The target was a MarR family transcriptional regulator from Euzebya pacifica.

Target sequence: MTDAEEPRWLDPTQMAAWVRLVQVMAWLPPKLDEALKPHGLNTFEYGILVSLSDAPNGQVPVSTLAARARGSQSRVSHAVTRLQAKGWVCRSASTTDRRLSIVTLTDAGRARLVAAAPDHVESVRESVIDVLDDEQLLGLGSACAAIARGLQPADLPGMAPPGPWD

Starting binder: DEEEEKARKEAKELKRLVDEVDDGNIEKVLFLVADKYFEYRYENDDNEEIADLFLDALTEAFRRYDEVVEKQ

Co-folded model of the target and the binder:
Amino acid sequence: MTDAEEPRWLDPTQMAAWVRLVQVMAWLPPKLDEALKPHGLNTFEYGILVSLSDAPNGQVPVSTLAARARGSQSRVSHAVTRLQAKGWVCRSASTTDRRLSIVTLTDAGRARLVAAAPDHVESVRESVIDVLDDEQLLGLGSACAAIARGLQPADLPGMAPPGPWD
Amino acid sequence: DEEEEKARKEAKELKRLVDEVDDGNIEKVLFLVADKYFEYRYENDDNEEIADLFLDALTEAFRRYDEVVEKQ
């Protein structure tokens, strides 16, 4: 009847673009993990440490970390447990709501992040940044921004920088 | 381990399917393998070791896709 009744299948150009995105999503995380392994971290754990380091007083509620990971609270909780076992973070109850679990970056965790950061940055450069020319890099940034805007969860106000805990 | 042995069988079967692809089914098989890889990588407790069992099949699926695209 109309084009609205037929699925909007990808044409060959659109399919090729989608396949390359899938390929990067499959191959990049293991590559980044390799650079962090000598520091006792994977990329997910590194991201948690960065989030904590950027936060006021190095503190973020577990629920906020999970929201940034798009609702995978189980995965965040397990990662925090591993980081806590290494002495790099600690958990405490919120003073304003005892049901909230707060994650705090320790001095040892900050030192680990500082030690790991150069290797992480070099891995990002080797894998992504240095293989692109300027037009490709700007195009990547523009395309990813457009895609990310549509993916942002509508019910999570303040996927903006972490604020003071209340 | 029972879950790991199940995954090894699945990975072998998917690799065999990839080895047998043609121009008509490469995309279907590629996304079947990718779905399985991402299922283990992200939907459970970060099962990187189990997900890696599918990486060989996925890598070959990408190579076969490249061959199909370049013939066109």

All structures and outcomes described here are model-based predictions, and none has been tested by experiment.

The variant changing the binder's phenylalanine 31 to tyrosine, phenylalanine 62 to methionine and tyrosine 65 to leucine was predicted to bind far worse than the starting design. Phe31, in the second helix, had rested against the target's Met15 and Trp18. In the third helix, Phe62 had covered the target's Val19, Val22, Gln23 and Trp27, while Tyr65 had met Met15 and Val19 and hydrogen-bonded to the Ala16 backbone. The variant could not be placed reliably on the target. Losing two rings from a largely nonpolar patch was a plausible cause, though no change was isolated. The starting design remained the running best.

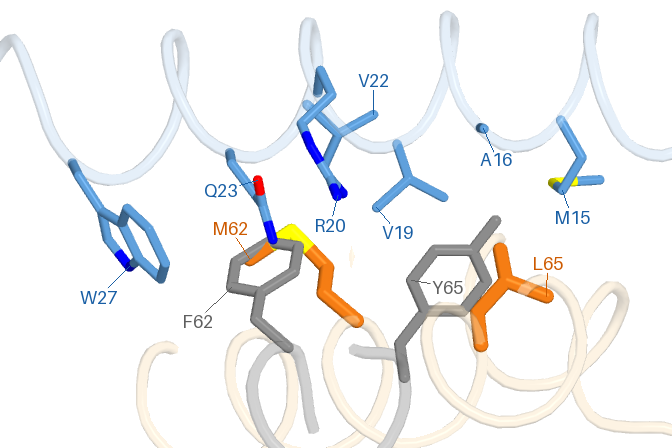
Phenylalanine 62 to methionine and tyrosine 65 to leucine near the target's Met15, Val19, Val22 and Trp27, with old side chains gray, new ones orange and target residues blue. Throughout, dashed lines are the polar contacts of just the one model drawn; the text follows the consensus of the predictions, so the two can differ.

Glutamate 43 to aspartate was examined in the binder's second helix, and predicted binding was essentially unaffected. Neither side chain made a lasting contact with the target, and the charge stayed the same. Contacts elsewhere, from binder Asp45 to target His78 and binder Tyr65 to target Met15, lapsed at no evident cost. The change was not kept.

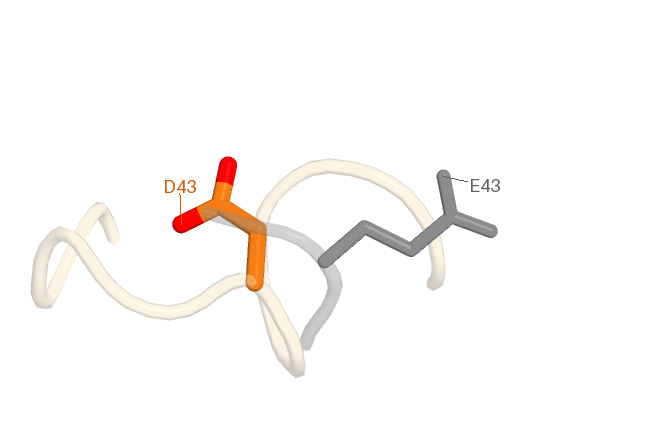
Glutamate 43 to aspartate, with no target residue near enough to be drawn.

When glutamate 27 to arginine, phenylalanine 31 to tyrosine and tyrosine 42 to isoleucine were introduced in the second helix, the modelled complex was tighter. Arg27 still lay against the target's Met15, and Tyr31 against Met15 and Trp18. Where Tyr42 had leaned on the target's Arg75, Ile42 formed a backbone hydrogen bond to it. Binder Glu48 also exchanged an unfavorable approach to target Asp33 for a salt bridge with Lys37, and the binder's loop residues Asp45 and Asp46 gained contacts with target Asn42 and Arg82, respectively. These shifts may have helped, but no single change could be credited. All three entered the running best.

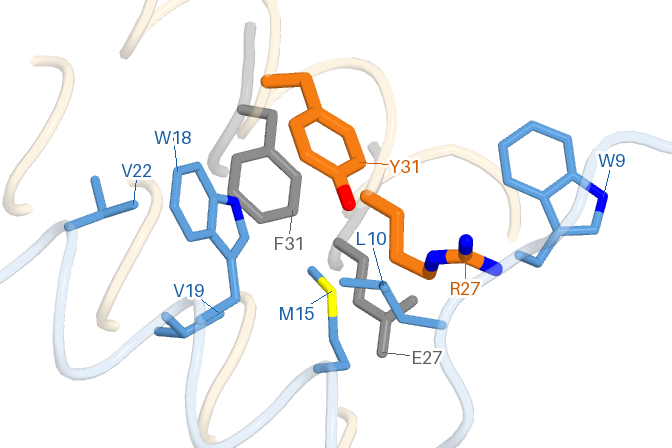
Phenylalanine 31 to tyrosine and glutamate 27 to arginine beside the target's Met15, Trp18 and Val19.

With leucine 58 to tyrosine, the binder was expected to hold the target far less firmly. Leu58, in the third helix, had only grazed the target's Ala26, and the variant had no dependable bound arrangement. The light contact evidently did not mean there was room for a large, rigid ring. Leucine stayed.

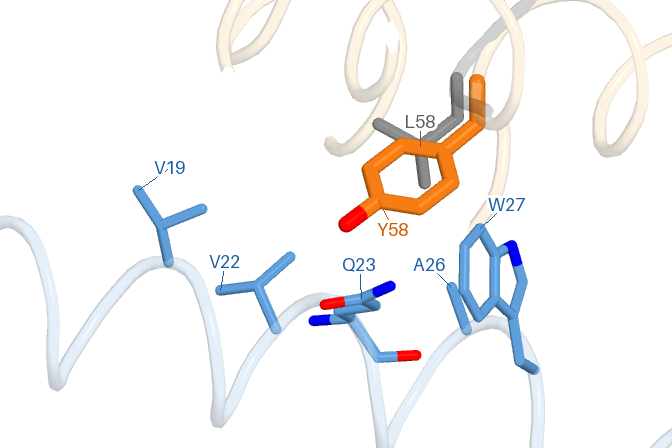
Leucine 58 to tyrosine near the target's Val22, Ala26 and Trp27.

In predicted binding, the isoleucine 42 to aspartate variant was improved. Binder Asp42 kept the backbone hydrogen bond to the target's Arg75 and added a salt bridge with it, while binder Thr59 settled against target Trp27. Placing a carboxylate beside a positively charged side chain was the likely source of the gain. This variant became the running best.

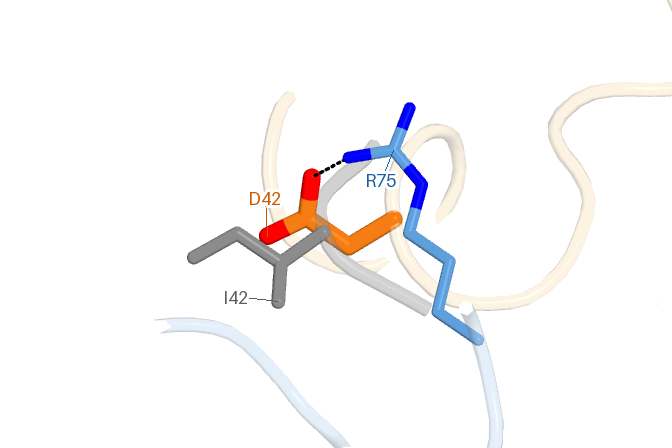
Isoleucine 42 to aspartate beside the target's Arg75.

The variant changing glutamate 48 to asparagine, leucine 58 to methionine and aspartate 66 to glutamate, all in the third helix, was predicted to bind far worse. Neutral Asn48 lost the salt bridge to the target's Lys37. Met58 made fuller contact with target Ala26, and Glu66 kept the salt bridge to target Arg20 while adding a hydrogen bond to Gln23. Elsewhere, the binder's loop lost contacts with target Asn42 and Arg82, and binder Phe62 left Ala26. The losses apparently outweighed the additions, and none of the changes was kept.

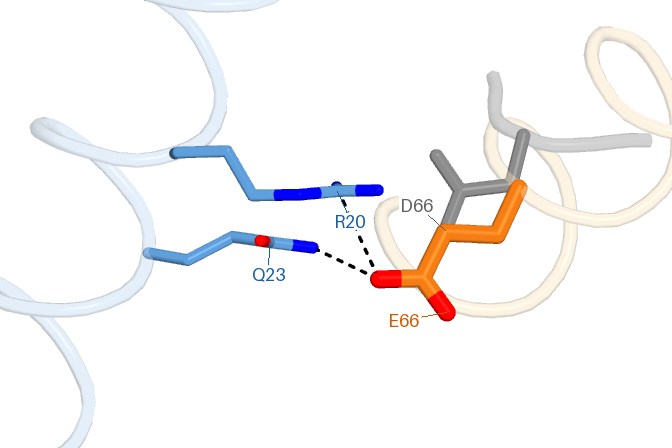
Aspartate 66 to glutamate beside the target's Arg20 and Gln23.

Arginine 41 to isoleucine was examined in the second helix, and computed binding was about the same. Binder Arg41 had rested on the target's Pro29 but also sat near the like-charged Arg75. Ile41 gave up both and took over the backbone hydrogen bond to Arg75 from binder Asp42. Lost packing and relieved repulsion may have cancelled. The running best kept arginine.

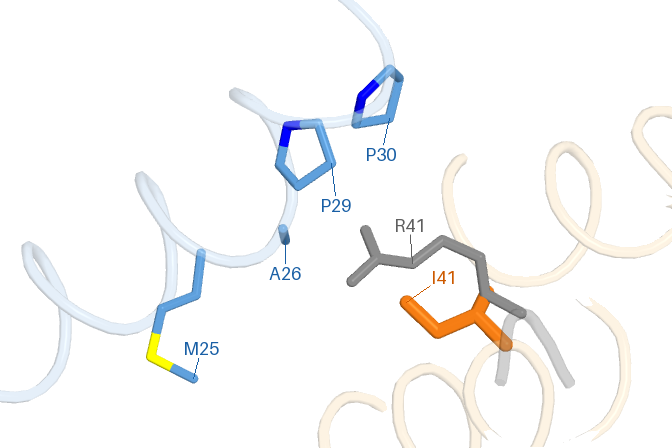
Arginine 41 to isoleucine near the target's Met25, Ala26, Pro29 and Pro30.

When aspartate 45 to proline was introduced in the binder's loop, the modelled complex was weaker. Asp45 had hydrogen-bonded to the target's Asn42 through both backbone and side chain, and had formed a salt bridge with Arg82. Proline, which has neither a charge nor a backbone amide hydrogen, lay against target His78 instead. Binder Asp46 also reached His78, while binder Leu55 lost target Pro30. The new contacts seemed a poor substitute for the polar network, and aspartate was retained.

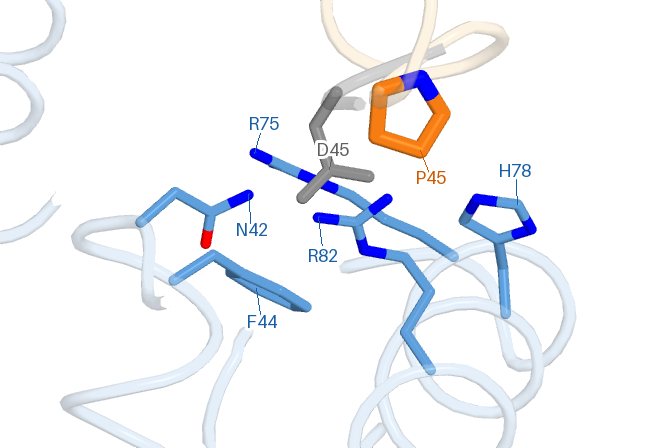
Aspartate 45 to proline among the target's Asn42, Arg75, His78 and Arg82.

With tyrosine 31 to phenylalanine, the binder was expected to hold the target about as firmly. The ring still met the target's Met15 and Trp18 and now reached Val19 too, suggesting that the hydroxyl mattered little on this nonpolar surface. The running best was unchanged.

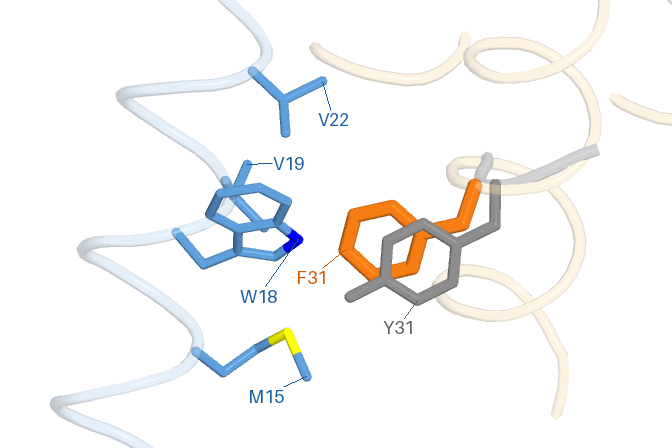
Tyrosine 31 to phenylalanine beside the target's Met15, Trp18 and Val19.

For the variant changing aspartate 42 to alanine, threonine 59 to valine and phenylalanine 62 to methionine, predicted binding was severely impaired. Ala42 only brushed the target's Arg75, with no salt bridge. In the third helix, Val59 still touched target Trp27 but lacked the hydroxyl that had hydrogen-bonded to it, and Met62 missed target Val19 and Ala26, which the ring had covered. Each change removed an interaction, so the blame could not be divided. All were discarded.

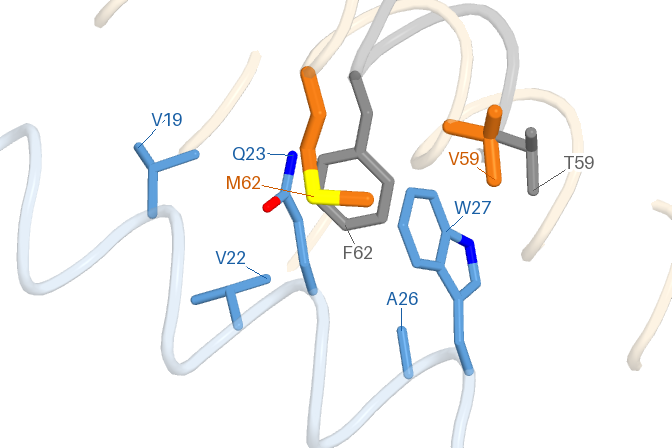
Phenylalanine 62 to methionine and threonine 59 to valine near the target's Val19, Val22, Ala26 and Trp27.

The variant changing tyrosine 31 to phenylalanine, tyrosine 40 to phenylalanine and glutamate 43 to aspartate, all in the second helix, was predicted to bind better. Phe31 again added the target's Val19 to Met15 and Trp18, while positions 40 and 43 had no lasting target contact before or after. Binder Asp42 lost its backbone hydrogen bond to target Arg75, and binder Asp45 came near the like-charged target Glu45. The contacts did not explain the gain: the changes at 31 and 43 had each been neutral alone, and the one at 40 was not isolated. All three were carried into the running best.

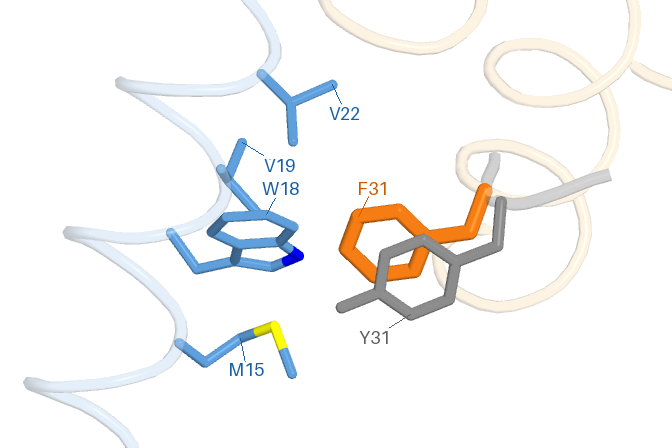
Tyrosine 31 to phenylalanine with the target's Met15, Trp18, Val19 and Val22.

Phenylalanine 38 to tryptophan, glutamate 48 to leucine and aspartate 66 to isoleucine were examined together, and computed binding was greatly diminished. In the second helix, Phe38 had spanned the target's Val22, Met25 and Ala26, whereas the larger Trp38 missed Ala26. Leu48 and Ile66 gave up the salt bridges to target Lys37 and Arg20 for glancing contacts with Asp33 and Gln23. Binder Arg41 also moved from target Met25 and Pro29 to a salt bridge with Asp33. Nonpolar side chains probably suited these charged sites poorly, though the tryptophan may have contributed. None was kept.

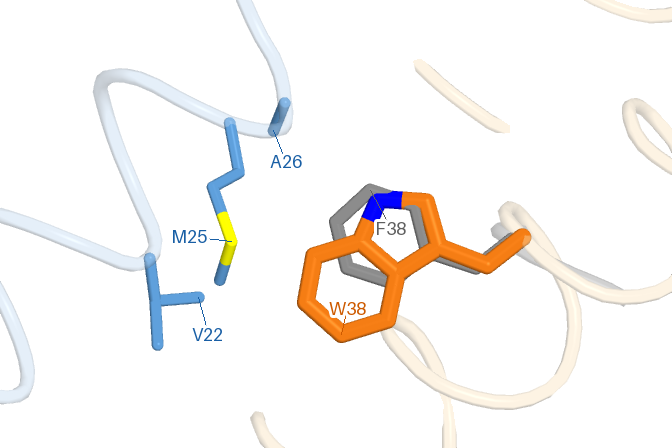
Phenylalanine 38 to tryptophan beside the target's Val22, Met25 and Ala26.

When arginine 27 to glutamate, aspartate 45 to glutamate and phenylalanine 62 to tyrosine were introduced, the modelled complex was much weaker. Binder Glu27 still touched the target's Met15. Binder Glu45 kept salt bridges to target Arg75 and Arg82 but lost the hydrogen bonds to Asn42, and binder Asp42 lost its own bridge to Arg75. Tyr62 hydrogen-bonded to the backbone of target Val19 and Gln23 but no longer covered Val22, Ala26 or Trp27. Either the longer acid or the added hydroxyl could have spoiled a close fit. The running best stood.

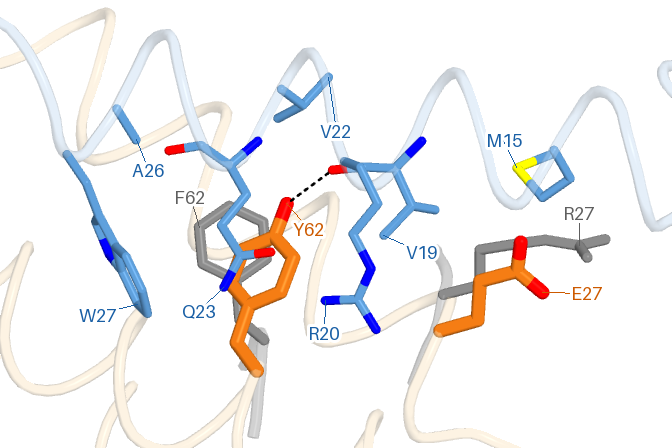
Phenylalanine 62 to tyrosine and arginine 27 to glutamate near the target's Met15, Val19, Gln23 and Trp27.

With leucine 30 to histidine, the binder was expected to hold the target less firmly. Leu30, in the second helix, had made no lasting target contact, and His30 only skimmed the target's Val19. However, binder Arg27 lost target Met15 and binder Phe62 lost Val19. The polar ring may have unsettled the neighboring packing, at a cost that new bonds from binder Asp42 and Asp46 to target Arg75 and Arg82 did not repay. Leucine was retained.

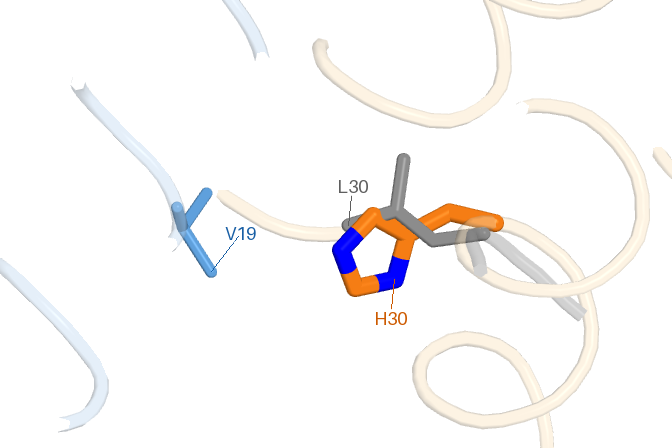
Leucine 30 to histidine near the target's Val19.

In predicted binding, the tyrosine 37 to isoleucine variant was severely impaired. Tyr37, in the second helix, had lain against the target's Ala26 and hydrogen-bonded to its backbone. The shorter, nonpolar Ile37 did neither, and a new backbone hydrogen bond from binder Arg41 to target Arg75 did not compensate. The tyrosine's reach, its hydroxyl or both appeared important, and it stayed.

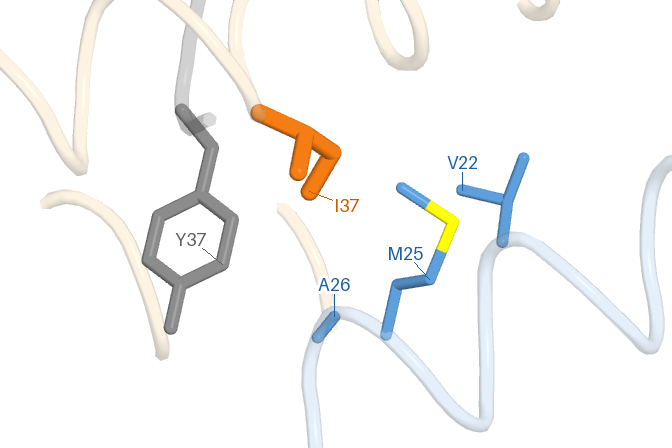
Tyrosine 37 to isoleucine near the target's Val22, Met25 and Ala26, with the old binder laid onto the new pose.

The phenylalanine 62 to asparagine variant was predicted to bind far worse. Asn62 gained a hydrogen bond to the target's Gln23 and still touched Trp27, but left Val19, Val22 and Ala26. Since this change came alone, it gave the clearest sign that the site favored broad nonpolar coverage over an added hydrogen bond. It was not kept.

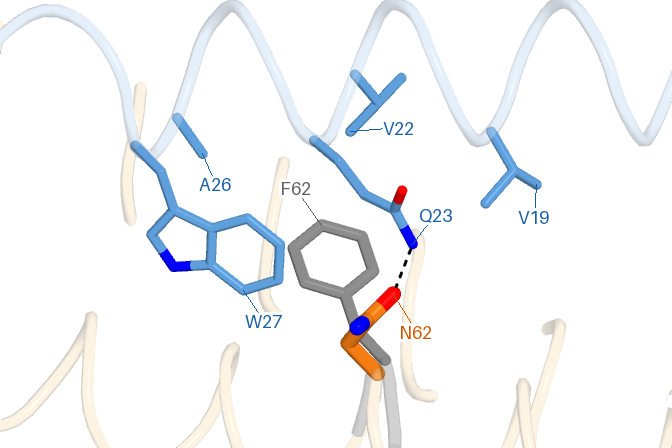
Phenylalanine 62 to asparagine among the target's Val19, Val22, Gln23, Ala26 and Trp27.

Leucine 58 to arginine was examined, and computed binding was greatly diminished. Where binder Leu58 had lightly met the target's Ala26, arginine left no trustworthy model of the complex. Together with the tyrosine result, this suggested a confined site that accepted long or bulky side chains poorly, and burying a charge may have added to the cost. Leucine again stayed.

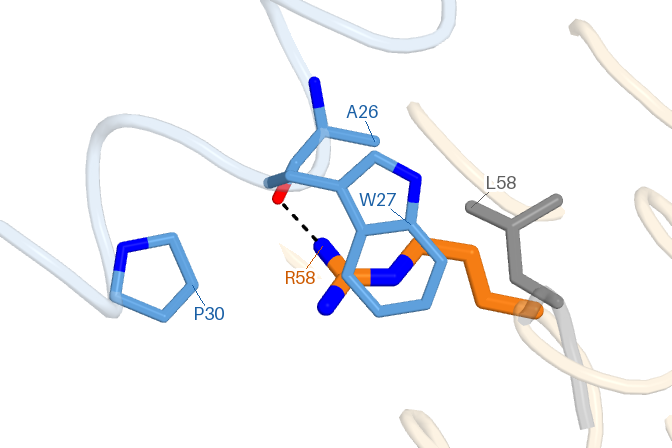
Leucine 58 to arginine near the target's Ala26, Trp27 and Pro30.

When phenylalanine 38 to alanine, aspartate 45 to methionine and phenylalanine 62 to tyrosine were introduced, the modelled complex was much weaker. No reliable placement emerged, so new contacts could not be read. The changes removed the ring that had covered the target's Val22, Met25 and Ala26, took away the charge that had paired with its Arg75 and Arg82, and brought a hydroxyl to the patch around its Val19. Any of these could have contributed, and none was kept.

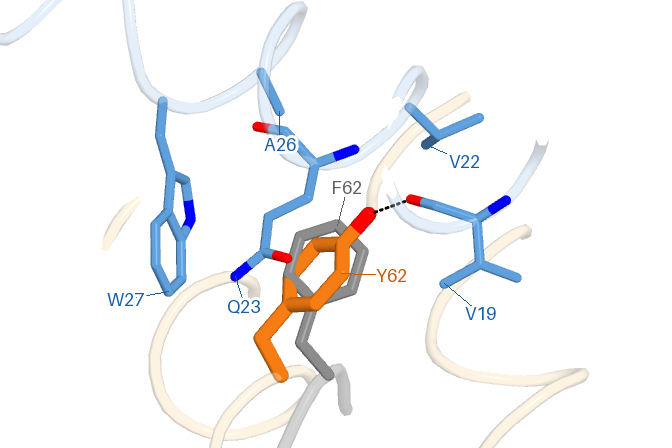
Phenylalanine 62 to tyrosine near the target's Val19, Val22, Gln23, Ala26 and Trp27.

The best design overall was the running best that introduced Phe40. It differed from the start by glutamate 27 to arginine, tyrosine 40 to phenylalanine, tyrosine 42 to aspartate and glutamate 43 to aspartate. It was predicted to bind far better than the start, with a confidently modelled interface.

Final binder: DEEEEKARKEAKELKRLVDEVDDGNIRKVLFLVADKYFEFRDDNDDNEEIADLFLDALTEAFRRYDEVVEKQ

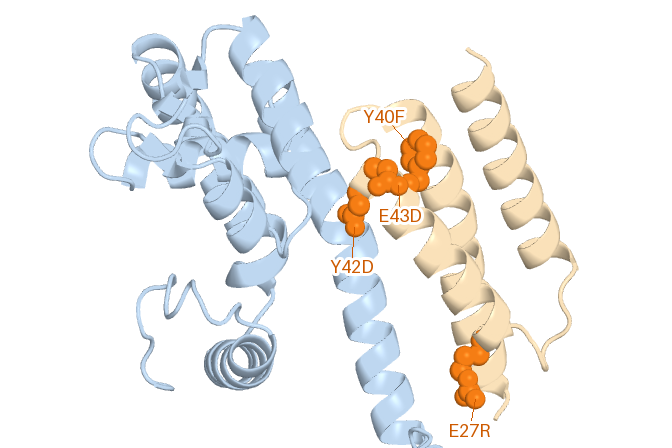
The whole final complex, with the target pale blue, the binder pale orange and the side chains that differ from the start shown as orange spheres.

Overall, the predictions favored aromatic coverage of the target's helical surface from Met15 to Trp27. Single changes supported binder Phe62, spread over target Val19, Val22, Gln23, Ala26 and Trp27, and binder Tyr37, bonded to the Ala26 backbone. Binder position 31 accepted phenylalanine or tyrosine against target Met15 and Trp18. Binder Phe38, over target Val22, Met25 and Ala26, and Thr59, bonded to target Trp27, also looked worth keeping, although they were altered only in combinations, as was Tyr65 beside target Val19.

Around that core, the predictions favored acids facing the target's basic residues: binder Asp42 at Arg75, and binder Asp45 at Arg75 and Arg82, where it also bonded to Asn42. Evidence for binder Glu48 at Lys37 and Asp66 at Arg20 came only from combined changes. Binder positions 41 and 43 tolerated the substitutions tried. The predictions argued against tyrosine or arginine in place of binder Leu58, histidine at 30, proline at 45, and trading the rings at 37 and 62 for smaller side chains, even where a new hydrogen bond formed.